Biochemist: The target is a DUF6894 domain-containing protein from Methylobacterium durans, possibly just one domain of it.

Target sequence: MGRYFFDLHEDDLTISDTVGEDLADRENAGHRASYILTQIAGDAPLTDGGKRLSATVRDEANRIVFTATLNIVGEWGELGTEPFG

Starting minibinder: MKKYYYYVEPNISVNGEPLPPEYEFYEGDDEDEGFSELLKKVAKRVLSEYADYDNIEVTLRIKRYEQ

Computed backbone of the complex, before any changes:
Amino acid sequence: MGRYFFDLHEDDLTISDTVGEDLADRENAGHRASYILTQIAGDAPLTDGGKRLSATVRDEANRIVFTATLNIVGEWGELGTEPFG
Amino acid sequence: MKKYYYYVEPNISVNGEPLPPEYEFYEGDDEDEGFSELLKKVAKRVLSEYADYDNIEVTLRIKRYEQ
């Protein structure tokens, strides 16, 4: 059992967690961070310029114990473009 | 009915070590909701699989083609 803090980054925006959440262990904190990023990614607007998301998990000693970064780059093609050409 | 093809190229690094590249191909009928669900599915799979490691870096290149 430990307390973990989830700092979130979306492009230039940073949200620092000052409350934290009690979780069984670091593995559960990693899964929690991954879940948060997945929800943010699914709610993000479609872009043709890309989007960078990340989560940093800290423990009570303020040590980083997990980091996940997701870069999404979208490009929409036109009719007639070969998928493997 | 409009048909879309999504080419997804996840580039994954775990604890600073790049994984072998992989390519995924999807077909869909919706442009916005279909893309959002595709993105959630791919992100959930990749981020959940390596959540036991200390650091995950993922770049998802997604190209959509309209038929």

Structural biologist: Every structure and outcome here is a model's prediction, not a laboratory measurement.

Biochemist: The first trial is N55→P, in the binder's third strand, where the asparagine only grazes target T67. What happens?

Structural biologist: It is a predicted loss, so the starting sequence remains the working design. Proline still grazes T67, but neighboring binder D54 loses its backbone-to-backbone hydrogen bond with that residue, despite making other contacts. Proline probably distorts the pairing between binder and target strands.

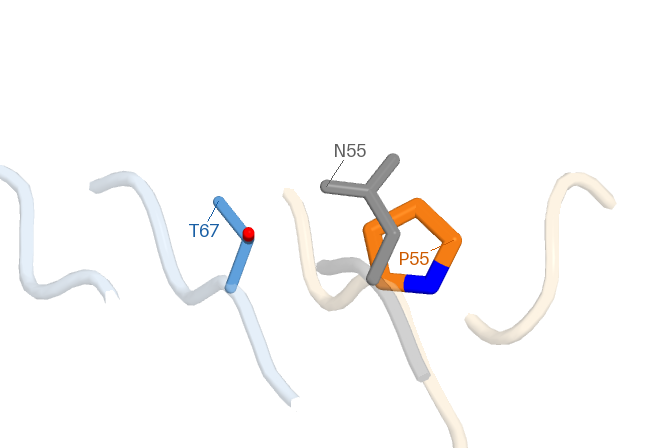
N55→P beside target T67, with the old side chain gray, the new one orange and target residues blue. In every panel, a dashed line is a polar contact in that particular model; only those that persist from model to model count as bonds in the text.

Biochemist: What about L39→I, Y50→W and D52→E together? Helical L39 rests on target A41 and I72, Y50 brushes target F66, and loop residue D52 lies against the similarly charged target E27.

Structural biologist: Predicted binding is essentially unchanged, and none is kept. Isoleucine preserves the leucine's contacts, tryptophan finds no steady partner, and glutamate leaves the like charges together.

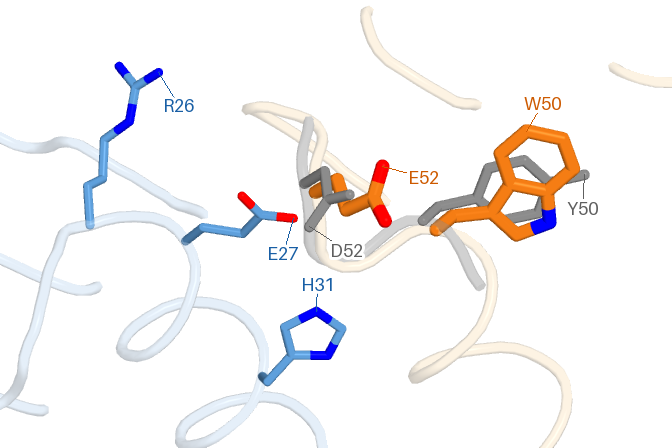
D52→E and Y50→W, with target R26, E27 and H31.

Biochemist: Next come L39→F, A51→F and R64→L. L39 touches target A41 and I72. Loop residue A51 meets target H31, and its backbone bonds to R26. R64, in the third strand, pairs with target E75 and leans on W76.

Structural biologist: The model finds this far less likely to bind, so it is dropped. F39 reaches target L70 and L64 adds a backbone bond to target G77, but the backbone bonds from binder 51 to target R26 and binder L47 to target S34 disappear. The phenylalanines may crowd the interface, though no replacement is isolated.

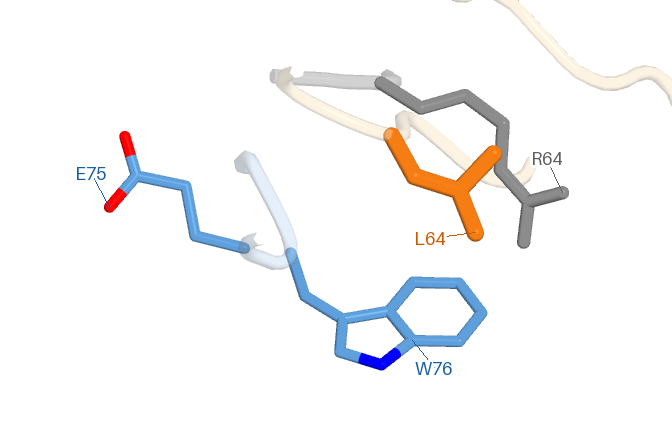
R64→L, with target E75 and W76.

Biochemist: Take K44→H, S48→D, A51→P and V58→F. On the binder's helix, K44 skims target T38, and S48 skims H31 and S34. A51 bonds to target R26, while V58 pairs with target T69 and N71 and contacts L70.

Structural biologist: That is a large predicted loss, and we discard it. The binder shifts, H44 and D48 have no lasting contacts, and P51 loses R26. F58 keeps the strand pairing, but binder L47 lets go of target S34's hydrogen bond and of L37, suggesting an unseated helix.

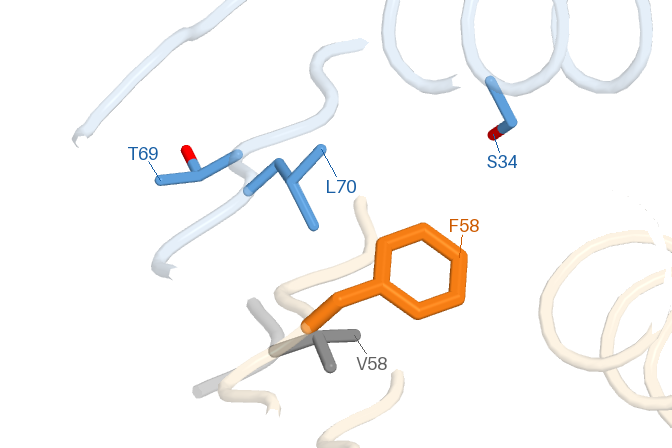
V58→F, with target S34, T69 and L70.

Biochemist: And R64→V alone, where arginine pairs with target E75 and touches W76?

Structural biologist: It is predicted to boost binding and enters the working design. Valine keeps those contacts, reaches target L46 and adds a backbone bond to G77. Binder Y4 also settles on target W76, and binder Y7 on P83 and F84. A compact, strand-favoring hydrophobic residue probably suits this nonpolar spot better than a long, charged one.

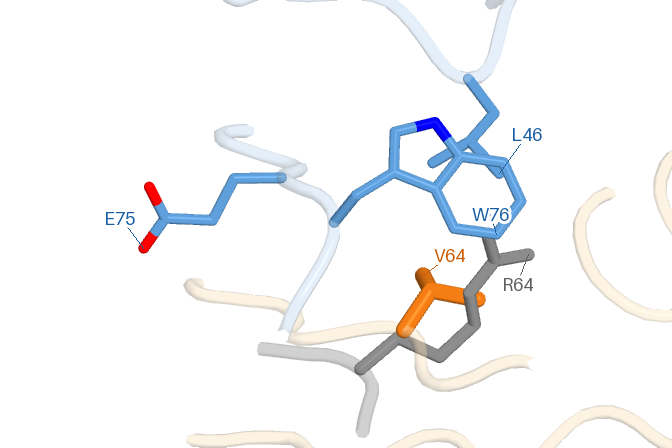
R64→V, with target L46, E75 and W76.

Biochemist: How does D52→P fare? The aspartate sits by target E27, and its backbone now bonds to target R26.

Structural biologist: Binding is predicted to diminish, so aspartate stays. Proline retains both contacts and removes the like charge, so the contacts don't explain the result. The loop may dislike proline's rigidity.

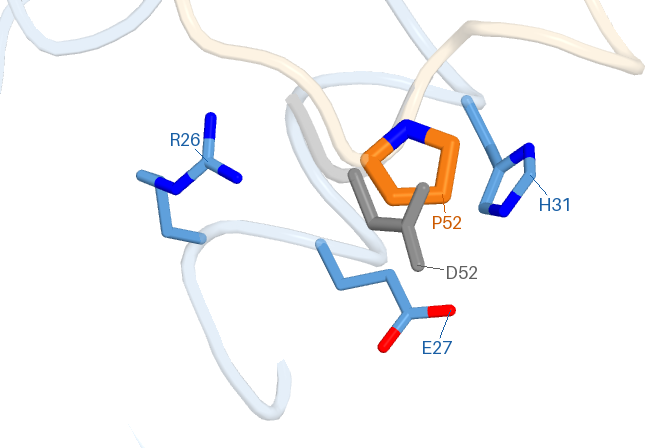
D52→P, with target R26, E27 and H31.

Biochemist: Now N55→S. In the working design, the asparagine hydrogen-bonds to target T67.

Structural biologist: The prediction hardly moves, and we keep asparagine. Serine only brushes target F66 and T67, so that bond looks dispensable. Given the proline result, backbone shape seems to matter more here.

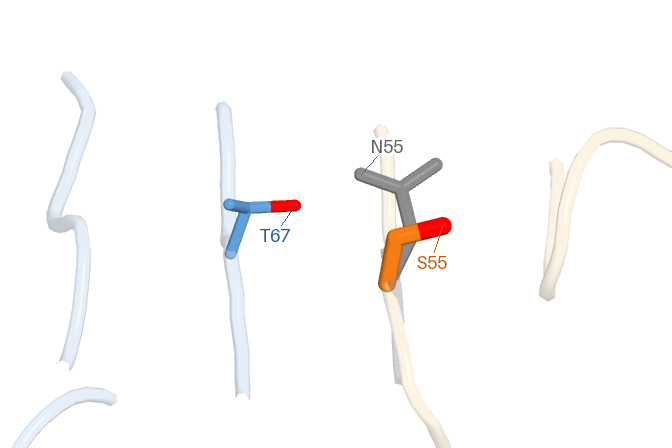
N55→S, with target T67.

Biochemist: What of L39→A, at the leucine lying on target A41 and I72?

Structural biologist: Predicted binding holds about level, and it isn't adopted. Alanine loses A41 but retains I72, while binder F35 picks up target G74 and a few contacts elsewhere lapse. Bulk at 39 appears unnecessary.

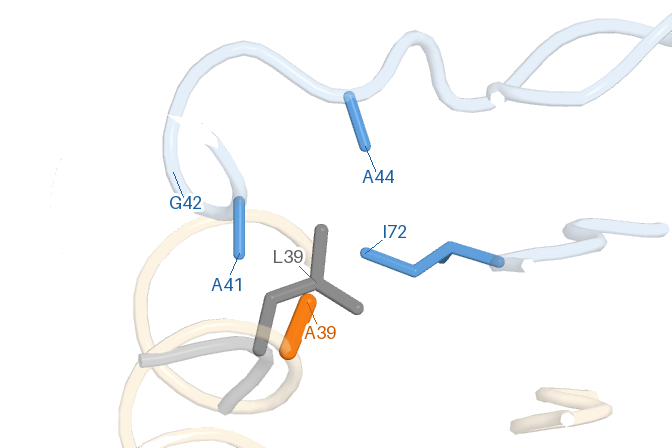
L39→A, with target A41, G42, A44 and I72.

Biochemist: This trial combines A51→M, E57→N, V58→H and I62→Y. A51 touches target R26, G30 and H31, and E57 grazes T69. V58 pairs with target T69 and N71 and meets L70, while I62 pairs with V73 and E75.

Structural biologist: It is much less likely to bind, by the model, and is set aside. No reliable arrangement of the complex emerges, so there are no contacts to interpret. Bulkier, more polar residues on the pairing strand may interfere, but that is a guess.

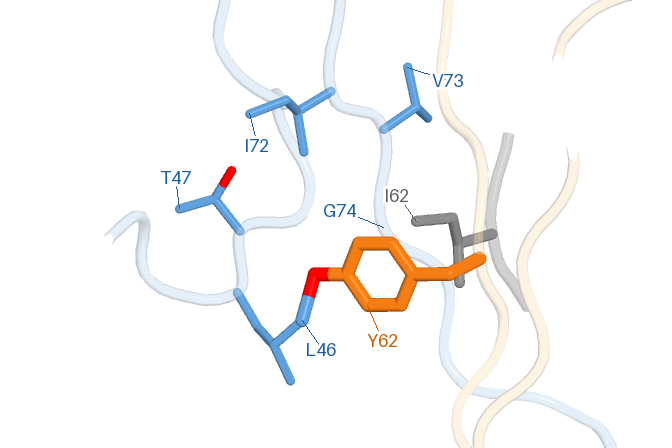
I62→Y, with target L46, I72, V73 and G74.

Biochemist: Consider D32→Q, K44→S and Y53→E. Helical D32 has no steady target partner, K44 skims target T38, and Y53's backbone bonds to target R26.

Structural biologist: They bring a predicted gain, and all join the working design. Q32 hydrogen-bonds to the backbone of target A44 and L46 and rests on P45, while S44 and E53 behave like their predecessors. Glutamine is longer than aspartate and can donate hydrogen bonds, making it a plausible cause, though it isn't tested alone.

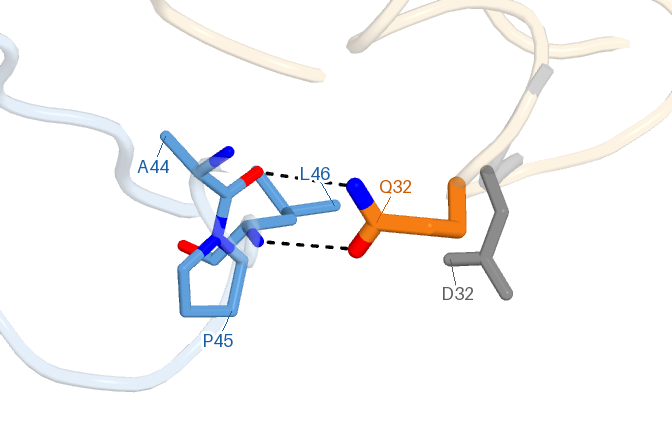
D32→Q, with target A44, P45 and L46.

Biochemist: What follows from A43→R, T59→G and I62→L? Helical A43 touches target T38, T59 bonds to and lies against target N71, and I62 pairs with target V73 and E75.

Structural biologist: The set is predicted to destabilize the complex greatly, and is rejected. R43 reaches target Y35 and L62 reaches I72, but G59 loses its bond to N71, and binder S36 its bond to target G42. Glycine may loosen the strand, or arginine may displace the helix.

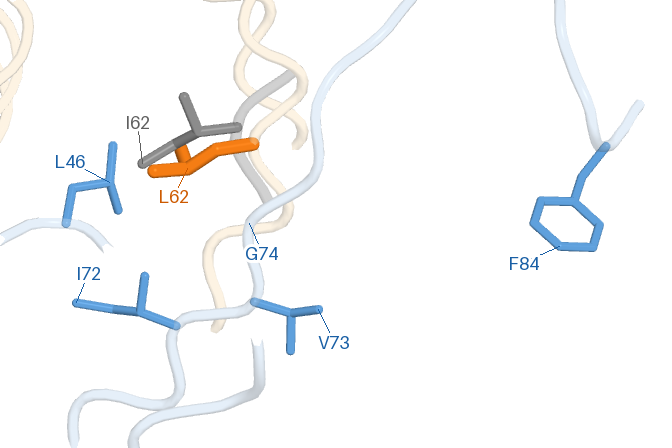
I62→L, with target L46, I72, V73, G74 and F84.

Biochemist: Then Y4→M, I56→Y and V64→T? Y4, in the first strand, touches target W76. I56 lies on target F66 and A68 and pairs with T67 and T69. V64 contacts target L46 and W76 and pairs with E75 and G77.

Structural biologist: Predicted binding falls sharply, so the working design stands. Y56 adds a hydrogen bond to target S34, but M4 leaves W76, T64 loses L46 and G77, and binder E31 loses L46 and W76. Threonine is valine's shape but polar, which may help unravel that cluster.

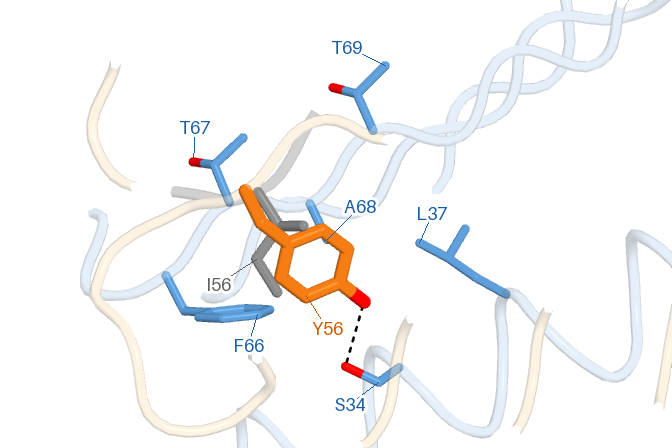
I56→Y, with target S34, F66, T67, A68 and T69.

Biochemist: Here are L38→A, L39→A, N55→S and E66→R. Helical L38 has no lasting target contact, and L39 meets target A41 and I72. N55 and E66 only brush target T67 and W76, respectively.

Structural biologist: This is predicted to stabilize the complex and becomes the working design. A39 retains I72, A38 stays out of contact, S55 still brushes T67, and R66 skims target W76 and L79. Binder F35 gains target A44 and I72, and binder S36 nestles against G42, so smaller side chains may let the helix sit closer. The replacements at 39 and 55 were each neutral alone, which points to the others or to the combination.

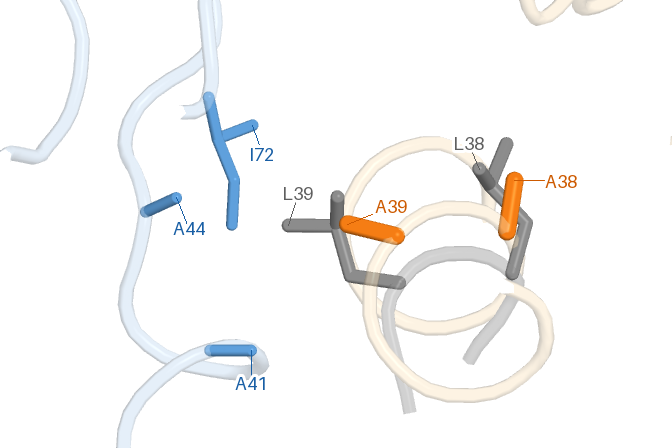
L39→A and L38→A, with target A41, A44 and I72.

Biochemist: How about Y4→H, K40→L, D52→E and L60→E? Y4 touches target W76, helical K40 skims T38, Q39 and A41, and D52 meets R26 and E27. L60 lies on target L70 and pairs with N71 and V73.

Structural biologist: The predicted loss is large, and none carries forward. L40 contacts target A41 and E52 bonds to H31, but H4 leaves W76, and E60 loses L70 while keeping its pairing. A charge beside that leucine is a likely cost, though not an isolated one.

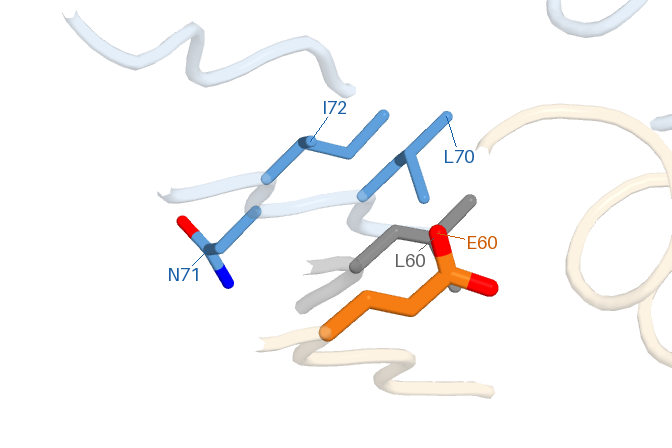
L60→E, with target L70, N71 and I72.

Biochemist: And Q67→N, at the binder's tail, where glutamine has no steady target contact?

Structural biologist: The model sees no real difference, so glutamine stays. Asparagine finds no partner either, and the tail probably contributes little.

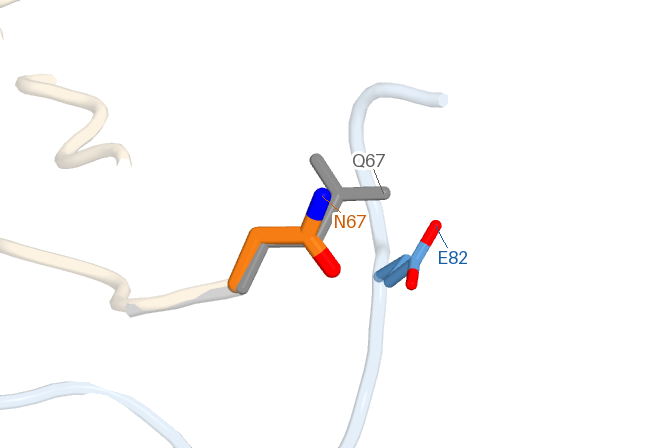
Q67→N, with target E82.

Biochemist: What does K40→P do, where lysine skims target T38, Q39 and A41?

Structural biologist: It is predicted to diminish binding severely and is left out. Proline touches target G42, but binder E31 loses target L46, and the bonds from binder Q32 to target A44 and binder S36 to target G42 break. Lacking a backbone amide hydrogen, proline probably kinks the helix.

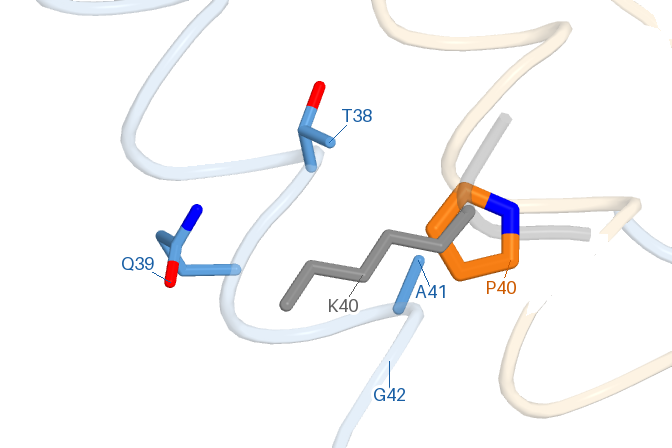
K40→P, with target T38, Q39, A41 and G42.

Biochemist: Which design comes out best overall?

Structural biologist: The one carrying D32→Q, L38→A, L39→A, K44→S, Y53→E, N55→S, R64→V and E66→R. By the model, it is far more likely to bind than the start, with a confidently predicted interface.

Final sequence: MKKYYYYVEPNISVNGEPLPPEYEFYEGDDEQEGFSEAAKKVASRVLSEYADEDSIEVTLRIKVYRQ

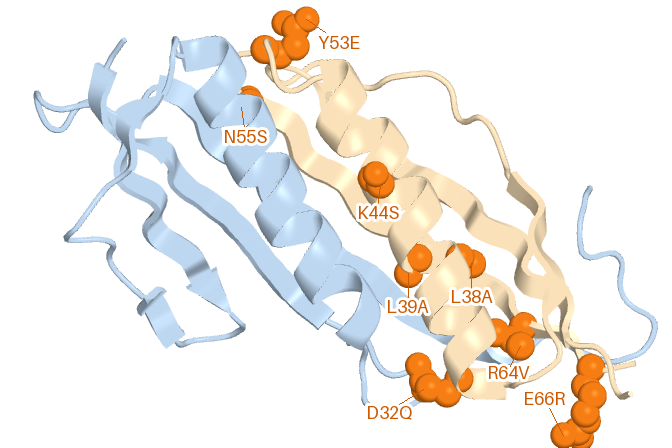
The final complex, with the target pale blue, the binder pale orange and side chains that differ from the start as orange spheres.

Biochemist: So what does this target want from a binder?

Structural biologist: The predictions favor a strand, binder 54 to 64, paired backbone to backbone with target T67 through G77. It carries hydrophobic I56, V58 and L60 against target F66, A68 and L70. The clearest single preference is valine at 64, against target L46 and W76, with binder Y4 also on W76 and Y7 on P83 and F84.

On the binder's helix, they favor aromatic F35 against target A44 to L46 and I72, polar Q32 and S36 bonding to the target's backbone, and L47 against target S34 and L37. Alanine suffices at 39. The backbone of binder loop 51 to 53 holds target R26.

The predictions argue against proline at binder 40, 52 or 55. More tentatively, since these come only in combinations, they disfavor bulk at 43 or 51, glycine at 59, charge at 60, a polar residue at 64 and giving up tyrosine at 4.